Edits to a minibinder against sarcosine oxidase subunit gamma

The target is sarcosine oxidase subunit gamma from Sphingomonadales: MTDVTIEHLGRTPLHVLELWGDPKVAAKRIAKTLGHDLPKVGRAEGDLVRLSPTTWLVEGDVAALKQALGDDGALTPTGGGYERVRLSGPAWRSLLMEGALFDAESPAFGIDSVVTTPIDHIAVTLRVESENACLAYVPASHAADLLRFWQLSAGGLPQ

The starting binder has 63 residues: MSLMEALREKLKKMRDEGIPEEELAKVFKETVYADDDDDDDDATEAEVELNFQAFVSRFLLSN

In silico complex, binder last:
Amino acid sequence: MTDVTIEHLGRTPLHVLELWGDPKVAAKRIAKTLGHDLPKVGRAEGDLVRLSPTTWLVEGDVAALKQALGDDGALTPTGGGYERVRLSGPAWRSLLMEGALFDAESPAFGIDSVVTTPIDHIAVTLRVESENACLAYVPASHAADLLRFWQLSAGGLPQ
Amino acid sequence: MSLMEALREKLKKMRDEGIPEEELAKVFKETVYADDDDDDDDATEAEVELNFQAFVSRFLLSN
């Protein structure tokens, strides 16, 4: 048994925010109304996880964001398409290194860093939640396969 | 096709044509980090490299 816990959190209310036009201009306009910035590329902040130059995953209640968004983009519910998995414990980075093509132990992959990458041929979005935990947003159709991959990988970690 | 899907296909084509990884990384940065113009919030070289490696899948590197 390794020092990592794999927790299937299941579905949660999720939306995708997509901005039209110049995303820098639109994001600043929205941020002014919200009273805080939207996260930059490769980052997460609060309930917002940046997926690309024009898109974010949004957790939880979107009422304030929907009002701030106006005509600058769209919020599309996607909670049924993704499930969350939490990898926690002192070896969570080592577990990721078993299947990842990026250096999950790099200091650049710190708290609130976000990467989208294939693991076991499954595209996942990873957010570092804390020094001891990472959240993975996993396509629901592949969640069982990815959990099985991680469970097997955890059994093979060097002691 | 989304921006990121188009970028993946472009990088795969460039790699298949023998273009060096350094040039692939430059194209990735120019596409994904085009809006970094605030010195306080600009991504570091390590952060860009991390996201580049995360983006270039085993499929892109192991073919």

The target's site includes a largely hydrophobic patch formed by Leu101, Phe102, Ala108, Phe109, Val115 and Pro118, which the binder's third helix covers. The first two helices meet target Val41, Ser52 and Pro53, and an acidic binder loop lies near target Lys24 and Lys40. All structures and binding effects here are computed rather than measured, and may be mistaken. Each design is compared with the baseline, the best sequence up to that point.

The first design carries A46I, in the third helix, where the alanine only grazes target Ala108. It underperforms the starting binder in silico by a wide margin. No reliable binding arrangement emerges, so contacts cannot explain the result, although a β-branched, hydrophobic side chain may suit this helical position poorly.

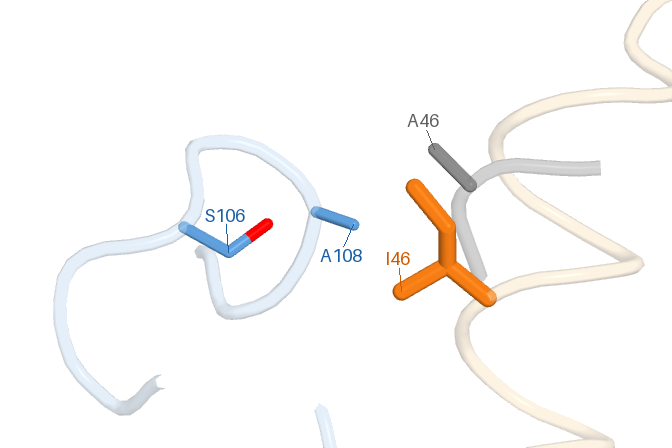
A46I near target Ser106 and Ala108, with the old side chain in gray, the new one in orange and target residues in blue. Dashes in these pictures mark polar contacts in a single prediction; the text goes by what most predictions agree on, which may be fewer bonds.

R58L replaces a third-helix arginine that has no lasting contact with the target. This design outperforms the baseline in silico and takes its place. Leu58 rests against target Pro118, and the likely benefit is that a nonpolar side chain covers the proline ring better than a flexible, charged one.

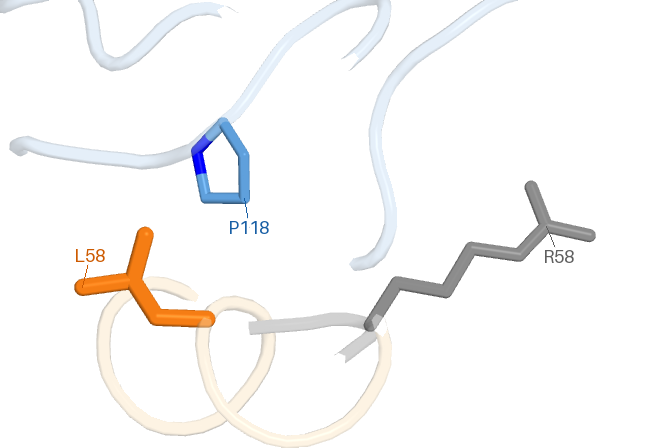
R58L beside target Pro118, with the earlier binder overlaid on the new pose.

In the second helix, V32W changes a valine that brushes target Val41 and Pro53. The result outperforms in silico, and Trp32 is carried forward. The indole lies against target Val41, Ser52 and Pro53, while binder Leu61 gains contact with target Ala123. The broad ring probably spans a surface that valine is too short to cover.

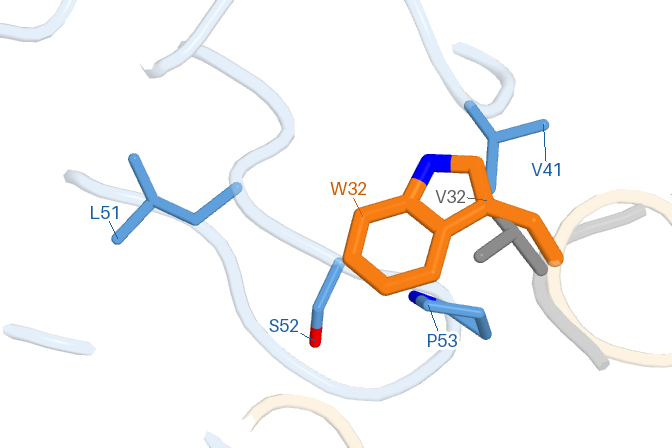
V32W with target Val41, Leu51, Ser52 and Pro53.

The next design combines E47A, N51S, L58V and L60Y in the third helix. In the baseline, Glu47 contacts target Ala108, Asn51 skims target Gly42, Val114 and Val115, Leu58 covers target Thr117 and Pro118, and Leu60 meets target Leu101. In silico, the combination underperforms. Ser51 loses touch with the target, the other edited residues keep only marginal contacts, and binder Leu61 leaves target Ala123. A new hydrogen bond from binder Ser57 to target Thr117 apparently cannot offset the looser packing.

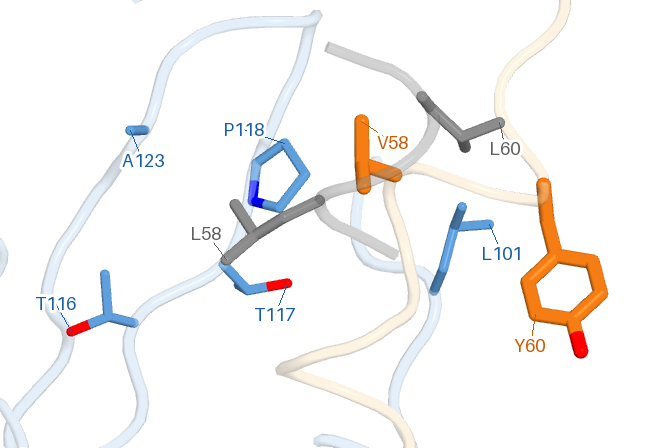
L58V and L60Y with target Leu101, Thr117, Pro118 and Ala123.

L3T, D39A, Q53H and L58P are made together. Binder Leu3 sits against target Pro53, Asp39 forms a salt bridge with target Lys40, Gln53 lightly touches target Leu101, and Leu58 lies on target Thr117 and Pro118. The design underperforms badly in silico. Thr3 and Ala39 disengage, His53 stays marginal, and Pro58 meets target Leu101 and Pro118. Binder Glu47, Ala54 and Ser57 also lose contacts, which would fit a proline distorting the helix, though that edit is not isolated.

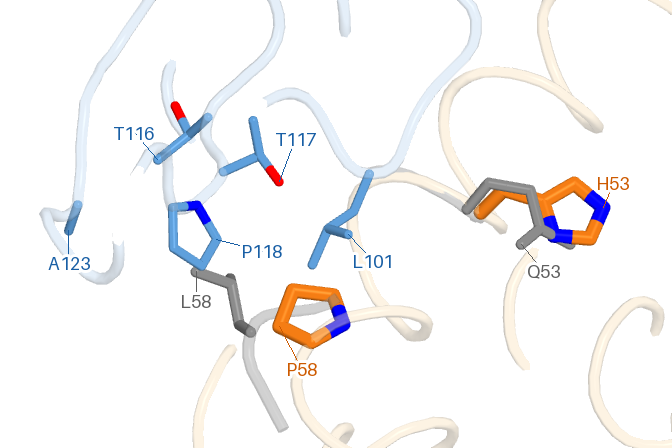
L58P and Q53H with target Leu101, Thr117 and Pro118.

Near the binder's C-terminus, L60V and L61Y alter the leucine on target Leu101 and the one on target Pro118, His121 and Ala123. The pair underperforms the baseline in silico. Val60 no longer reaches the target, and Tyr61 keeps Pro118 and His121 but trades Ala123 for Leu101. Leucine's length and shape seem to fit this end of the patch better.

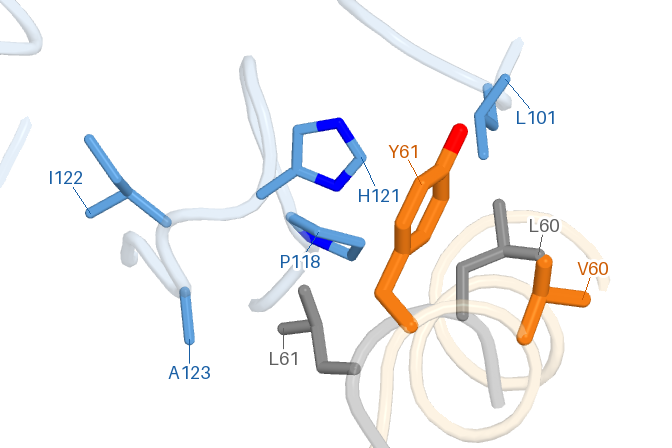
L61Y and L60V with target Leu101, Pro118, His121 and Ala123.

Another design pairs A54E with L60F. Binder Ala54 nestles against target Phe102 and Val115, with its backbone hydrogen-bonded to target Thr117, and Leu60 contacts target Leu101. This variant heavily underperforms in silico, and its placement on the target is uncertain. Forcing a larger, charged group into the alanine's hydrophobic surroundings is a plausible cause, but Phe60 may contribute.

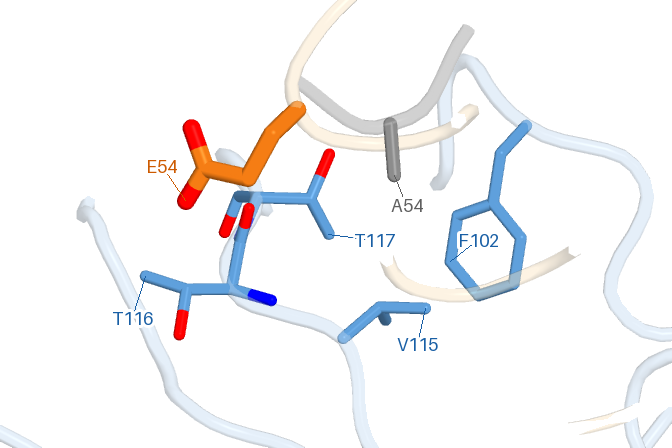
A54E, overlaid on the earlier design's pose, with target Phe102, Val115 and Thr117.

L3A, D41E, A46I and L61Y are spread along the binder. Leu3 contacts target Pro53, Asp41 pairs with target Lys40, Ala46 grazes target Ala108, and Leu61 meets target Pro118, His121 and Ala123. Together the edits underperform by a large margin in silico. Ala3 and Glu41 make only faint contacts, Tyr61 shifts to target Leu101 and His121, and binder Glu47 and Leu60 lose their partners. Ile46 does settle against target Ala108, and the acidic loop gains salt bridges to target Lys24 and Arg50. Those gains may count for little beside the lost contacts and an isoleucine that already fared poorly alone.

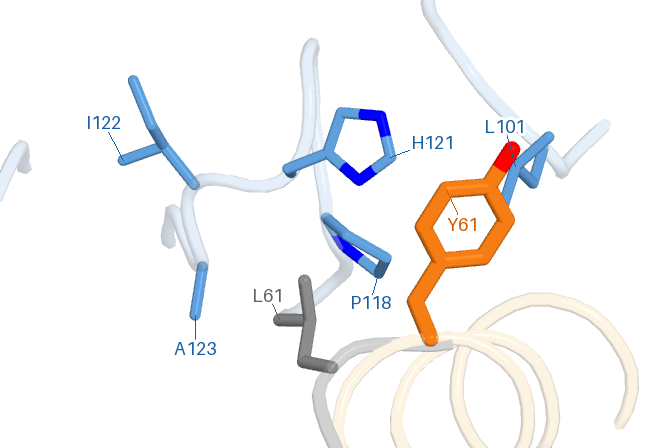
L61Y with target Leu101, Pro118, His121 and Ala123.

E47R reverses the charge of a third-helix residue that leans on target Ala108. The design underperforms in silico. Arg47 retains that contact but brings its positive charge close to target Arg43, so repulsion is the likely explanation.

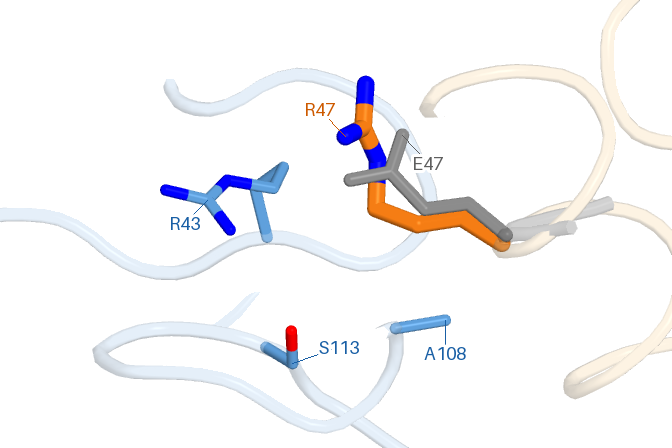
E47R with target Arg43, Ala108 and Ser113.

D36E, E45D, N51Q and S57A form the following design. Binder Asp36 brushes target Lys40, Glu45 has no regular partner, Asn51 skims target Gly42, Val114 and Val115, and Ser57 contacts target Leu101 and Pro118. This set outperforms the baseline in silico, and all four edits are kept. Gln51 hydrogen-bonds to the backbone of target Val114, Ala57 keeps the serine's contacts, and binder Leu50 gains contact with target Val115. Glu36 and Asp45 stay unengaged. Glutamine's extra reach and alanine's nonpolar, helix-favoring character could both help, but their effects cannot be separated.

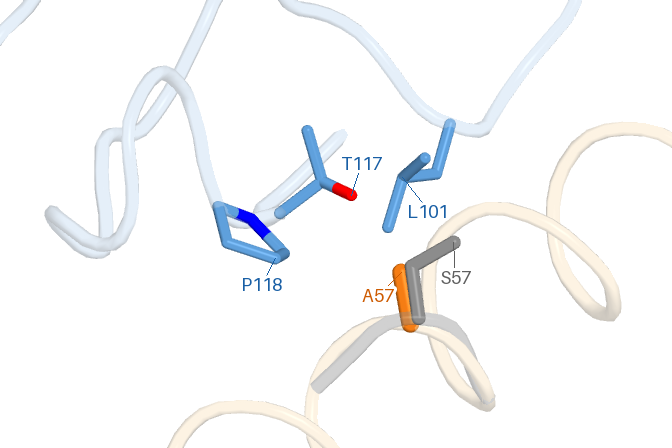
S57A with target Leu101, Thr117 and Pro118.

T31V swaps a second-helix threonine, in glancing contact with target Pro53, for a nonpolar residue of similar shape. It performs on a par with the baseline in silico and is not adopted. Val31 is just as peripheral, which probably explains the tie, and a salt bridge gained between binder Asp41 and target Lys40 brings no evident benefit.

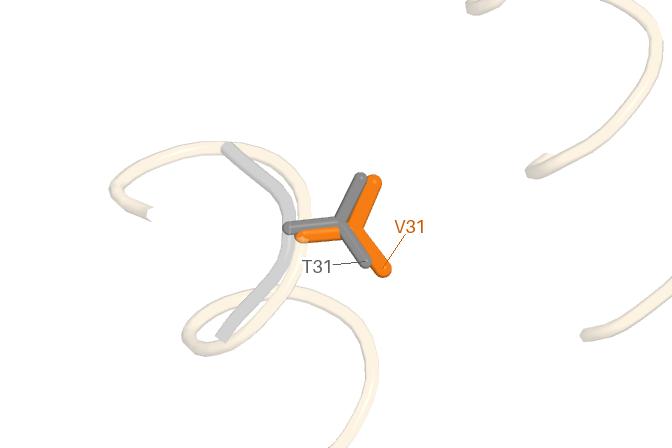
T31V, with no target residue near enough to be drawn.

W32Q, Y33I, E47L and Q51H all involve interface residues. Trp32 covers target Val41, Ser52 and Pro53, Tyr33 adjoins target Val41, Glu47 contacts target Ala108, and Gln51 bonds to the backbone of target Val114. In silico the design falls far short of the baseline, and no dependable complex is predicted. Removing both aromatic rings along with the glutamine may weaken separate parts of the interface at once.

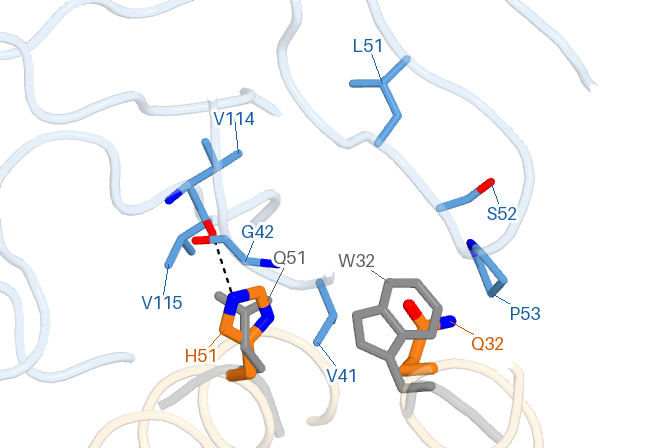
Q51H and W32Q with target Val41, Ser52, Pro53 and Val114.

A further design contains L3V, W32F, A54I and A57L. Binder Leu3 and Trp32 share target Pro53, with Trp32 also on Val41 and Ser52. Ala54 faces target Phe102, Val115 and Thr117, and Ala57 faces target Leu101 and Pro118. The design underperforms severely in silico. Val3 only brushes target Thr54, and Phe32 loses target Ser52. Ile54 and Leu57 keep their neighbors, but the backbone hydrogen bond to target Thr117 disappears, and binder Leu50, Leu58 and Leu61 each shed contact. The bulkier side chains may prop the helix away from the target.

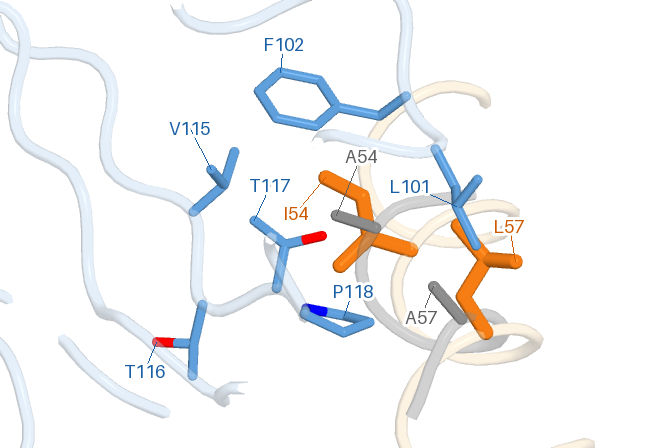
A54I and A57L with target Leu101, Phe102, Val115, Thr117 and Pro118.

D38W and A57V change a loop aspartate that forms salt bridges with target Lys24 and Lys28, and the alanine against target Leu101 and Pro118. In silico, this pair underperforms by a wide margin. Trp38 finds no stable partner. Val57 keeps the alanine's contacts, but binder Leu58 loses target Thr117 and Leu61 loses target Pro118, as in the design with Leu57. Crowding at position 57 and the lost charge pairing are both plausible causes.

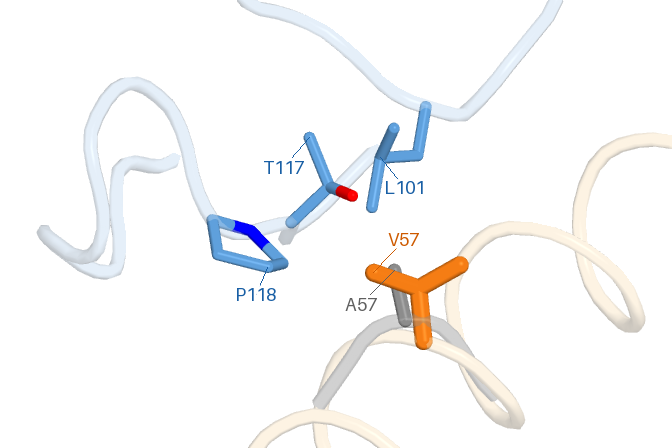
A57V with target Leu101, Thr117 and Pro118.

L3P and I19K replace the first-helix leucine on target Pro53 and a loop isoleucine that does not engage the target. The design roughly matches the baseline in silico, and neither edit is retained. Pro3 just grazes target Thr54, and Lys19 remains unengaged. This suggests that the Leu3 contact is dispensable and was not the main problem in earlier designs that changed it.

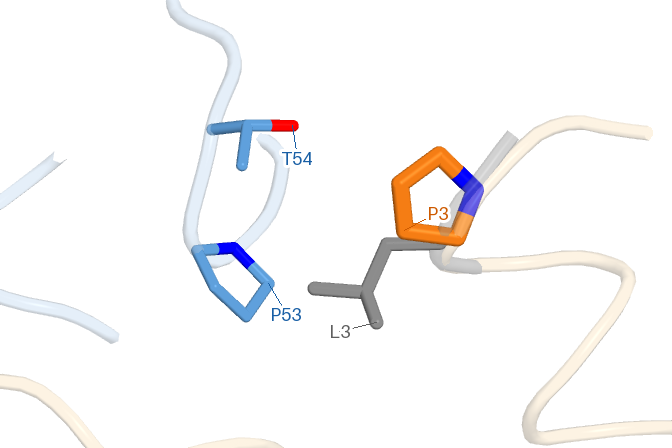
L3P with target Pro53 and Thr54.

R8I and A46E alter a first-helix arginine with no persistent target contact and the alanine that grazes target Ala108. The pair outperforms in silico and becomes the baseline. Ile8 stays off the interface, Glu46 remains marginal, and binder Leu50 loses contact with target Val115, so the contacts do not account for the gain. An effect on the binder's own fold or overall charge is possible.

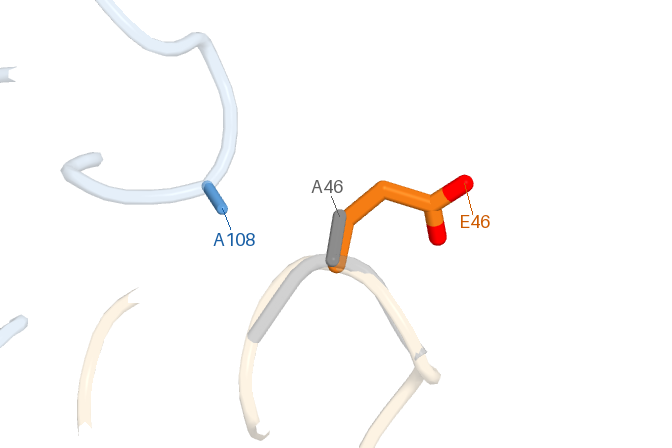
A46E beside target Ala108.

This design is the best overall. It carries R8I, V32W, D36E, E45D, A46E, N51Q, S57A and R58L, far outperforms the starting binder in silico, and has a confidently predicted interface. Its sequence is: MSLMEALIEKLKKMRDEGIPEEELAKVFKETWYADEDDDDDDATDEEVELQFQAFVALFLLSN

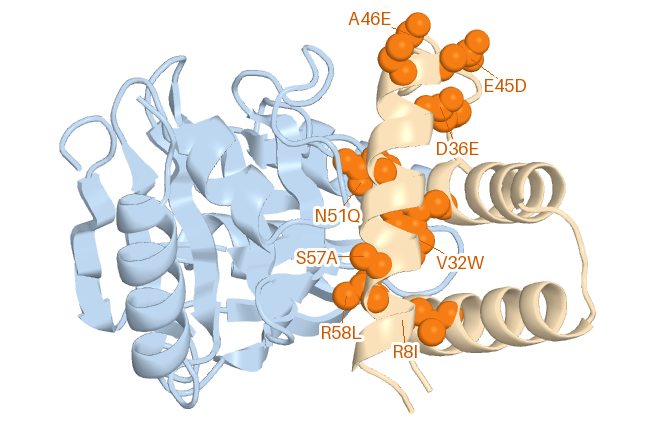
The final complex, with the target in pale blue, the binder in pale orange and side chains that differ from the start as orange spheres.

For this target, the predictions favor a helix lying close against the hydrophobic patch, with small side chains in the middle and leucines on either side. Binder positions 54 and 57 do best as alanine, facing target Phe102 and Val115, and Leu101 and Pro118, respectively. Binder Leu50 covers target Phe102, Ala108 and Phe109, while Leu58, Leu60 and Leu61 cover target Leu101, Thr117, Pro118, His121 and Ala123. Binder Gln51 supplies a polar group that reaches the backbone of target Val114. Beside the patch, the predictions favor tryptophan at binder position 32, over target Val41, Ser52 and Pro53, with Tyr33 alongside and an acidic residue at 38 near target Lys28.

The predictions disfavor isoleucine at binder position 46 and a positive charge at 47, near target Arg43. They also argue against bulk at 54 or 57, charge at 54, proline at 58 and replacing the leucines at 60 and 61, although that evidence comes from designs with several edits. The support is most direct for Trp32 and Leu58, each of which improves predicted binding as a single edit.